User: My target is ArsR: MQKFLTIISAINDESRVLILHHLLRYKELCVCDLQELLNMGQSRLSRHLKILKDAGFLYVKRKGTWAYYGINNELLKLHSDLFENIKNLDIDNIVLEQNTCENDK
The starting nanobody is: QLQLVESGGGLVQAGGSLRLSCTASGSNYHMGWFRQGPGKEREFVAYIFRRSGNIYYADSVKGRFTISRDNAKNTLYLQMNSLKSEDTAVYYCAALRFVGGDLYRVWGKGTRVTVSS

The predicted pose of the binder on its target:
């Protein structure tokens, strides 16, 4: 029960769904490229990445001085089923109108 | 106002090459190429990240297409080699623009590429 709810809660957010879709498309991204794709400050993005990682969606590794995020190689069936639905979303026609009112450092 | 103008499309025989250009009317943008084939959804082709310089391709074009950018001319290029009939599509330049903290995805009008066998 708790694991299931943790996974469902992790994807119940537009930004986190977009992060997962971008990682399906690009395979592995550094934080700076994710910031570019989402127009999101580092502290907000780090919180979303932690939620997704703690729910079992993501791995993180260092390549030189950069942290890179990708999709875990060992997924539960629930994760895999959710990814199949996410990859079919049409995110390229979504206008990201919501102003965050900050430019994170 | 950001405006994106694509050019370089046309009719080409399979195995041939084309070079697409996209000129942006404004300041620095995060740019990429997408395409829409007949009866299909628009799909990702190639993207170059502005800050990192990282380049990504769709698996279907990897090794055949090359994305590049000329920052002095504010122009994005797509060199398409070894063209196949399945590359037939309208090709769109896309950019992300930040205005007052808001993120806008801007599309060009598209340029048609037809690959004949």
How does it sit on the target?

Expert: The structures and binding outcomes here are all computed, not measured. Numbering runs sequentially along each chain, without an antibody scheme.

The binder's Phe49 lies against target Tyr26, Leu29, Asp33, Glu36 and Leu37, while its Phe44, Tyr47 and Tyr56 gather around that same tyrosine. Binder Ser52 and Asn54 hydrogen-bond to target Asp33, and binder His30 and Arg50 to target Glu36. Further along, binder Phe98 meets target Asn39, and binder Arg105 and Trp107 engage target Asp92.

User: Take that as the template. Binder Asp102 has no steady target contact. What's Asp102→Ile likely to do to binding?

Expert: Likely diminish it. The variant has no reliably modelled pose, and the original contacts don't explain why.

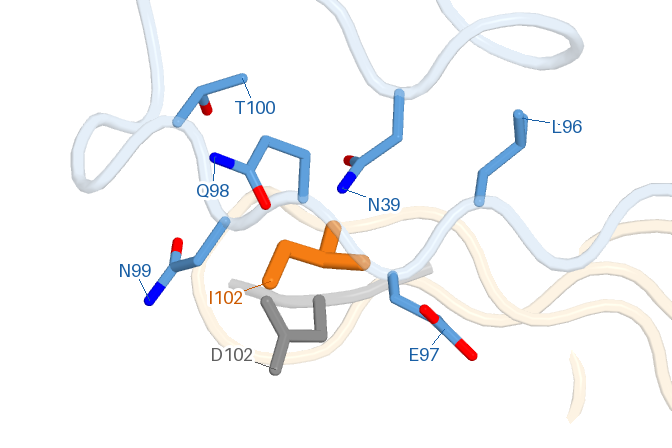
Asp102→Ile overlaid on the template's pose, with the old side chain gray, the new one orange, and target residues including Asn39 and Glu97 blue. Throughout, dashed lines are the polar contacts of just the one model drawn; the text follows the consensus of the predictions, so the two can differ.

User: Binder Asn54 hydrogen-bonds to target Asp33, binder Arg97 has no steady partner, and binder Arg105 forms a salt bridge with target Asp92. True or false: Asn54→His + Arg97→Asp + Arg105→Phe would boost affinity.

Expert: False; predicted affinity goes down. No dependable pose emerges, perhaps because two target carboxylates lose their partners.

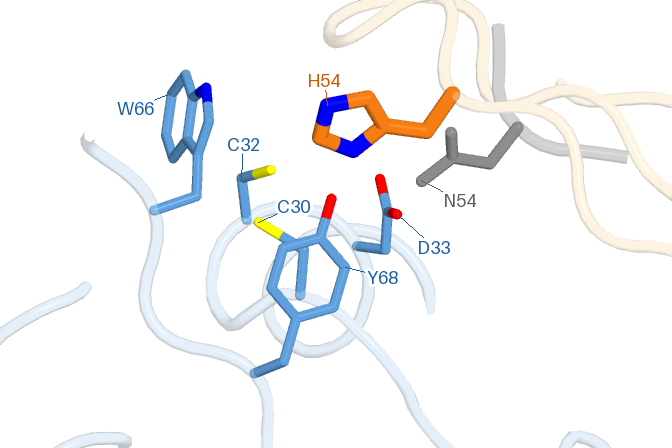
Asn54→His beside target Asp33, Trp66 and Tyr68.

User: Binder Gly100 lacks a steady contact, and binder Tyr104 grazes target Val95 and Leu96. By your best estimate, does Gly100→Leu + Tyr104→Asn strengthen, weaken or preserve binding?

Expert: Weakens it, by this estimate. The binder's placement becomes uncertain. Such faint contacts explain little, though the loop's shape might change.

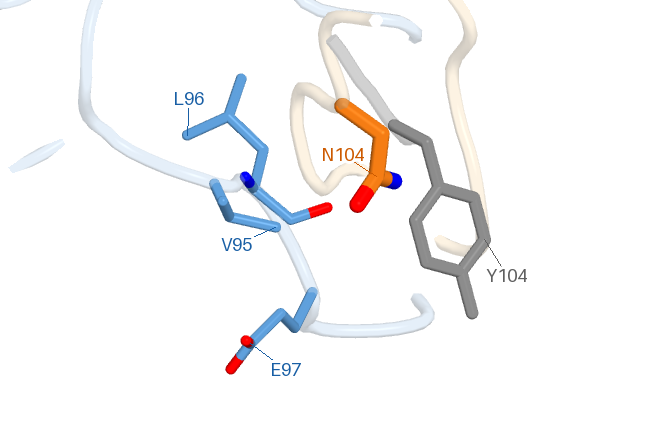
Tyr104→Asn overlaid on the template's pose, near target Val95, Leu96 and Glu97.

User: Would Arg105→Phe alone, replacing the side chain paired with target Asp92, likely compromise the binder's hold?

Expert: Yes, it likely would, and no convincing pose remains. Phenylalanine offers a carboxylate neither positive charge nor side-chain hydrogen bonds, so the missing salt bridge is a plausible cause.

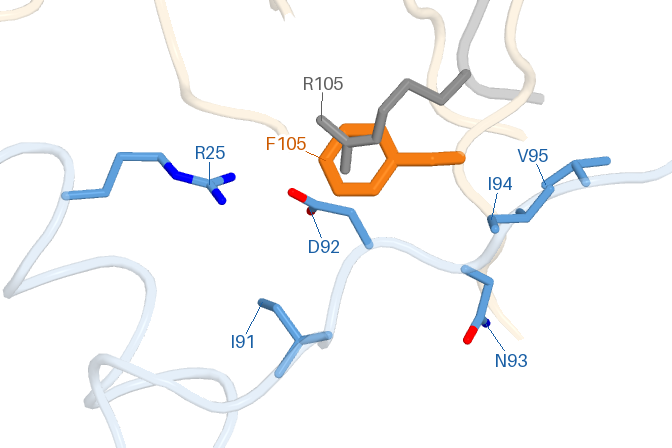
Arg105→Phe near target Arg25, Asp92 and Asn93.

User: Back at binder Gly100, with no steady partner, would Gly100→Arg hurt how the binder sticks?

Expert: No, likely no real effect. The arginine only brushes target Cys101 and Glu102, apparently too lightly to matter. The starting design remains the template.

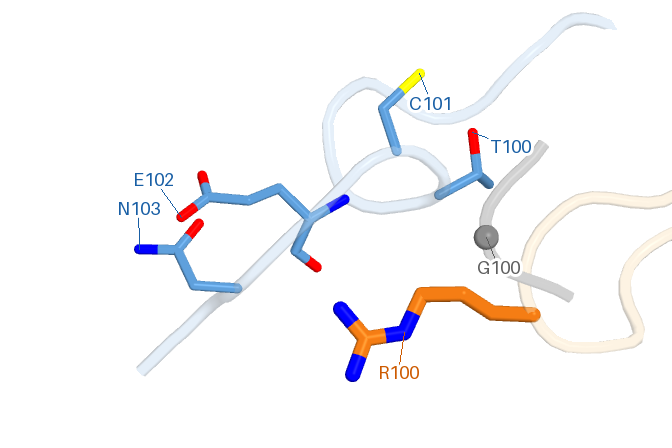
Gly100→Arg near target Cys101 and Glu102, with the template overlaid on the new pose.

User: Binder Phe49 covers the patch around target Leu29, binder Arg51 grazes target Glu36, and binder Ser52 hydrogen-bonds to target Asp33. How would Phe49→Asn + Arg51→Lys + Ser52→Arg change the interaction?

Expert: It would weaken it greatly, by prediction, leaving no trustworthy pose. Lost aromatic packing and crowding at the serine's site could both contribute.

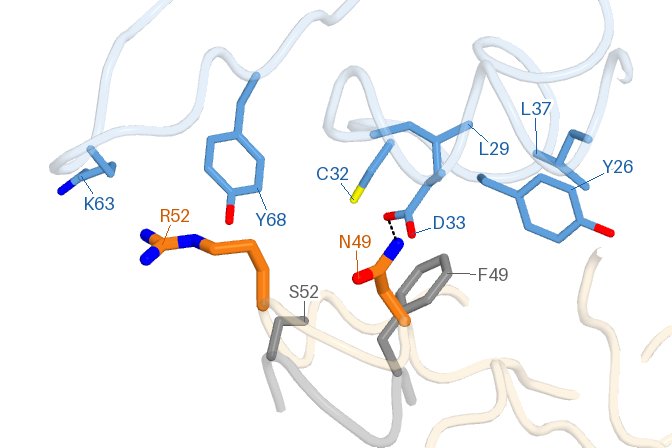
Phe49→Asn and Ser52→Arg among target Tyr26, Leu29, Asp33 and Leu37.

User: Binder Phe98 rests against target Asn39. What's Phe98→Lys likely to do to binding?

Expert: Likely enhance it, so this variant becomes the template. The lysine only skims target Asn39, and binder Tyr56 loses its hydrogen bond to the backbone of target Glu28, so the contacts don't explain the gain. A flexible, charged side chain may suit this polar spot better than a ring.

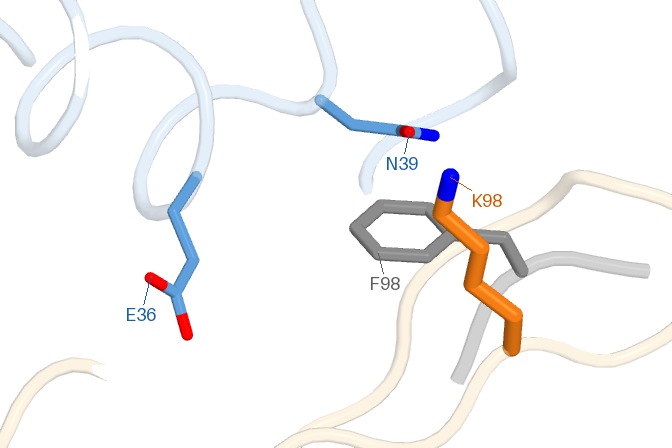
Phe98→Lys beside target Glu36 and Asn39.

User: In this template, binder Tyr47 leans on target Tyr26, binder Ser52 bonds to target Asp33, and binder Leu96 just reaches target Glu36. True or false: Tyr47→Pro + Ser52→Pro + Leu96→Tyr would boost affinity.

Expert: False; computed affinity drops sharply, and the binder can't be placed reliably. The prolines remove an aromatic ring and a hydrogen-bonding hydroxyl, and may distort the backbone. The new tyrosine's share can't be separated.

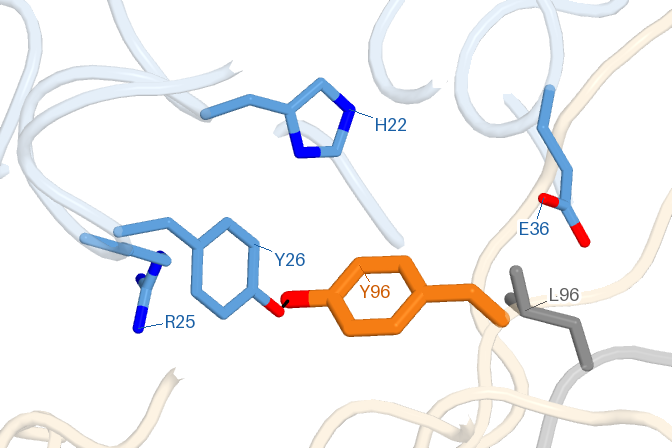
Leu96→Tyr with target His22, Arg25, Tyr26 and Glu36.

User: Binder His30 and Met31 have no steady contacts here, while binder Asp102 lies against target Glu97. Do you estimate that His30→Ser + Met31→Asn + Asp102→Ile strengthens, weakens or preserves binding?

Expert: Strengthens it, by this estimate, and all three enter the template. Binder Ser30 finds no steady partner, binder Asn31 grazes target Glu36, and binder Ile102 nestles against target Val95. Trading neighbouring acids for a hydrophobic contact may help. Yet Asp102→Ile alone fares worse in the starting design, so any benefit seems to depend on the other substitutions present.

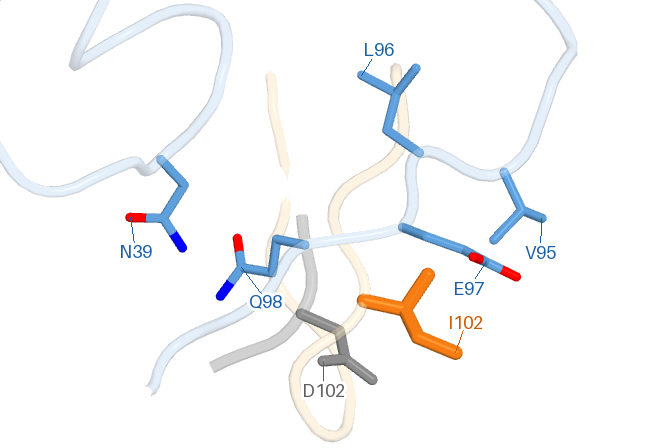
Asp102→Ile near target Val95, Leu96 and Glu97.

User: Binder Arg50 hydrogen-bonds through its backbone to target Glu36, and binder Leu96 now sits against target Leu37. Would Arg50→Asp + Leu96→Asn likely compromise the hold?

Expert: Unlikely; the hold is predicted to tighten, and both join the template. Binder Asp50 keeps the backbone bond and presses against target Glu36 despite their like charges, while binder Asn96 has no steady contact.

Elsewhere, binder Lys98 and the backbone of binder Gly101 gain hydrogen bonds to target Asn39, and binder Arg105 no longer sits close to the positive target Arg25. The benefit may therefore come from the loop settling differently, with neither substitution creditable alone.

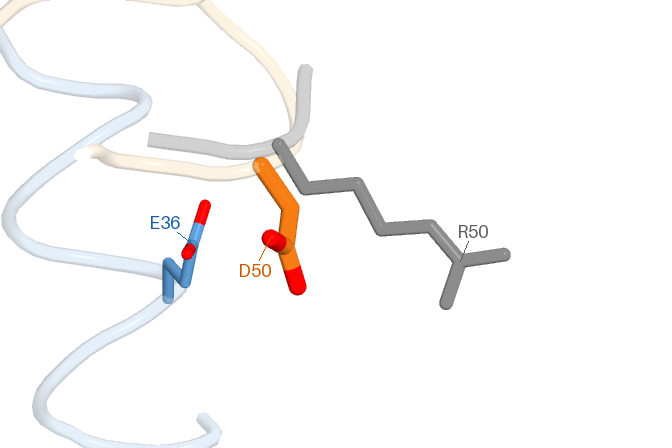
Arg50→Asp beside target Glu36.

User: With binder Lys98 now hydrogen-bonded to target Asn39, would Lys98→Phe hurt how it sticks?

Expert: Yes, it's predicted to hurt. The ring contacts target Leu38 and Asn39, but binder Gly101 loses its bond to that asparagine, binder Leu103 loses packing, and binder Arg105 again approaches target Arg25. Lysine wins in both directions, suggesting that polarity serves better here than aromatic bulk.

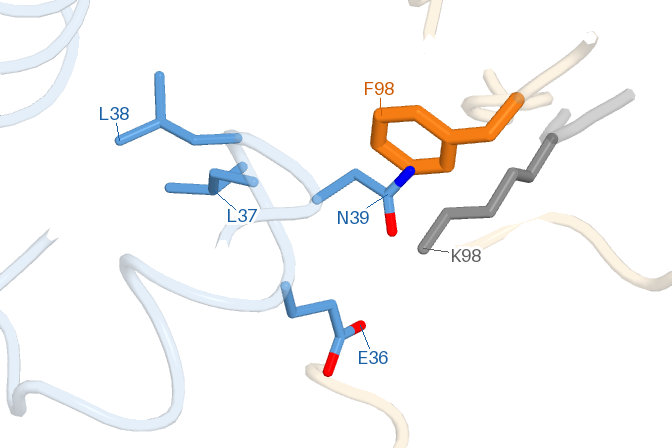
Lys98→Phe near target Leu38 and Asn39, with the template overlaid on the new pose.

User: Binder Leu103 fits against target Asn39 and Leu96, sharing a backbone hydrogen bond with the latter, and binder Arg105 pairs with target Asp92. How would Leu103→Gln + Arg105→Lys change the interaction?

Expert: It's expected to weaken it. Binder Gln103 still meets target Asn39 and bonds to the backbone of target Glu36, but lets go of target Leu96. Binder Lys105 lacks the salt bridge and sits near the like-charged target Arg25, while binder Lys98 loses its hydrogen bond. Keeping a positive charge apparently doesn't guarantee the pairing, though either substitution could drive the shift.

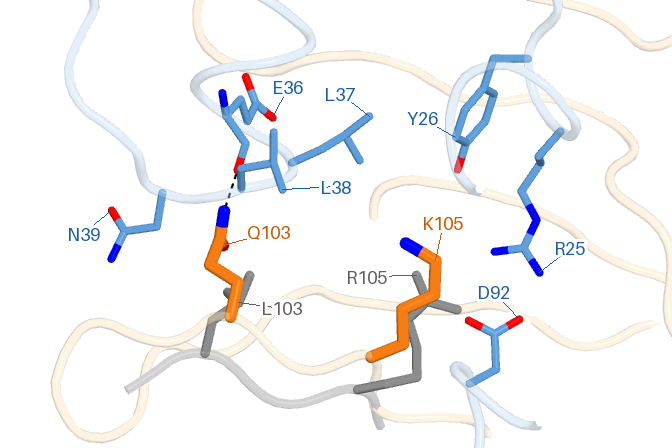
Leu103→Gln + Arg105→Lys with target Arg25, Glu36, Asn39 and Asp92.

User: Binder Phe49 still touches target Tyr26, Leu29, Asp33, Glu36 and Leu37. What's Phe49→Asn alone likely to do?

Expert: Likely diminish binding severely. No credible pose remains, presumably because a small polar amide can't cover the tyrosine and leucines as the ring does.

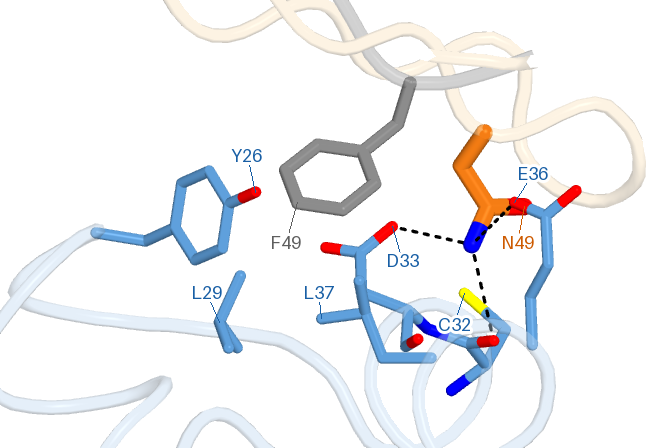
Phe49→Asn among target Tyr26, Leu29 and Leu37.

User: Besides Phe49 on that patch, binder Tyr47 contacts target Tyr26, and binder Arg51's backbone bonds to target Glu36. True or false: Tyr47→Met + Phe49→His + Arg51→Gln would boost affinity.

Expert: False; predicted affinity falls steeply, and the pose is unresolved. Histidine is aromatic but smaller and more polar than phenylalanine, so it may fit this patch poorly. The other substitutions could also contribute.

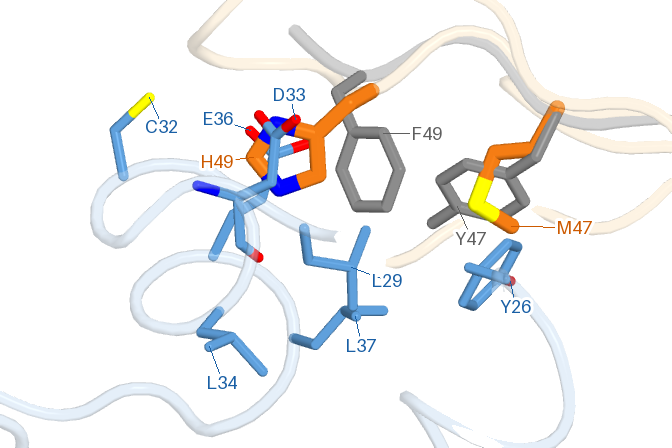
Phe49→His and Tyr47→Met overlaid on the template's pose, near target Tyr26, Leu29 and Leu37.

User: Binder Lys98 bonds to target Asn39, and binder Ile102 lightly touches target Asn39, Val95, Leu96 and Glu97. What's your estimate for Lys98→Phe + Ile102→Leu: stronger, weaker or preserved binding?

Expert: Much weaker, by this estimate. Binder Phe98 lies against target Leu38 and Asn39, and binder Leu102 against target Val95 and Glu97. Meanwhile, binder Gly101 and Leu103 lose their bond and packing with target Asn39, and binder Tyr56 slips off target Tyr26. The drop exceeds that of Lys98→Phe alone, hinting that isoleucine's branching helps position the loop.

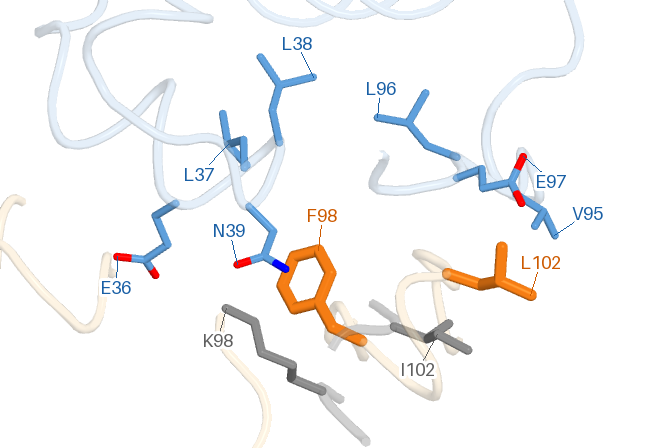
Lys98→Phe + Ile102→Leu with target Leu38, Asn39, Val95 and Glu97.

User: Binder Tyr47 and Phe49 both meet target Tyr26, and binder Asp50 touches and backbone-bonds to target Glu36. Would Tyr47→Val + Phe49→Glu + Asp50→Gln likely compromise the hold?

Expert: Yes, the prediction is a far weaker hold, with no well-defined pose. Two rings disappear, and glutamate would bring negative charge beside target Asp33 and Glu36, probably an unfavorable combination.

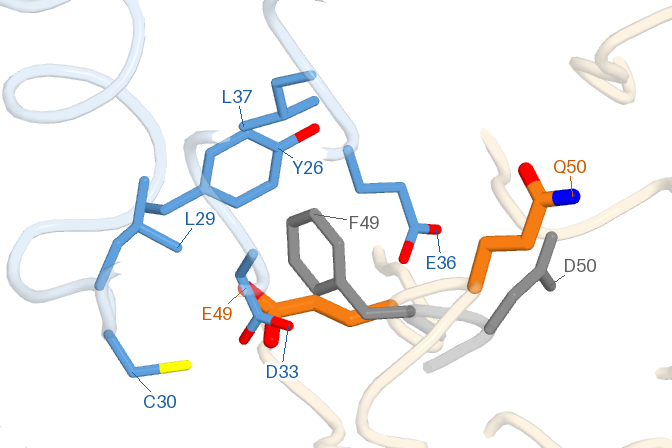
Phe49→Glu and Asp50→Gln overlaid on the template's pose, near target Tyr26, Asp33 and Glu36.

User: Which design comes out best overall?

Expert: The template carrying His30→Ser + Met31→Asn + Arg50→Asp + Leu96→Asn + Phe98→Lys + Asp102→Ile. It is predicted to bind far better than the start, with moderate confidence in its modelled interface.

Its sequence is: QLQLVESGGGLVQAGGSLRLSCTASGSNYSNGWFRQGPGKEREFVAYIFDRSGNIYYADSVKGRFTISRDNAKNTLYLQMNSLKSEDTAVYYCAANRKVGGILYRVWGKGTRVTVSS

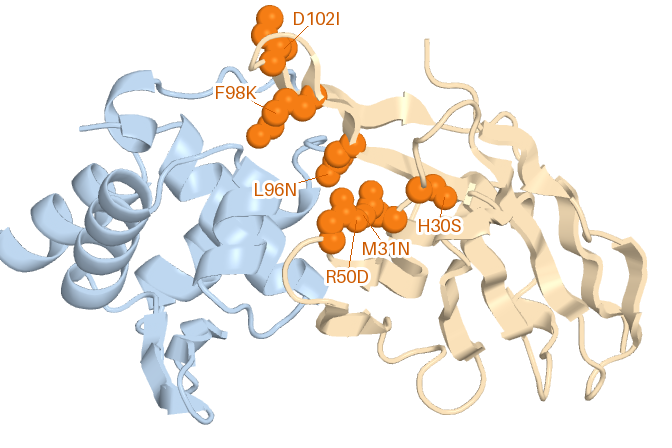
The whole complex, with ArsR pale blue, the binder pale orange, and side chains that differ from the start as orange spheres.

User: What does this target want from a binder?

Expert: The predictions most clearly favor a hydrophobic ring at binder position 49, covering target Tyr26, Leu29 and Leu37, flanked by binder Phe44, Tyr47 and Tyr56. Beside it, the binder's small polar Ser52 and Asn54 bond to target Asp33, and its backbone at 50 and 51 bonds to target Glu36.

In the binder's long loop, they favor lysine over phenylalanine at 98, facing target Asn39, and arginine at 105, pairing with target Asp92. Hydrophobic binder Ile102 and Leu103 appear to suit the stretch around target Val95 and Leu96, though that evidence comes from combined substitutions.

They argue against polar or charged residues at binder 49, phenylalanine at 105 and, less directly, prolines at 47 and 52. Even conservative swaps in the long loop deserve caution, since contacts can shift well beyond the substituted residue.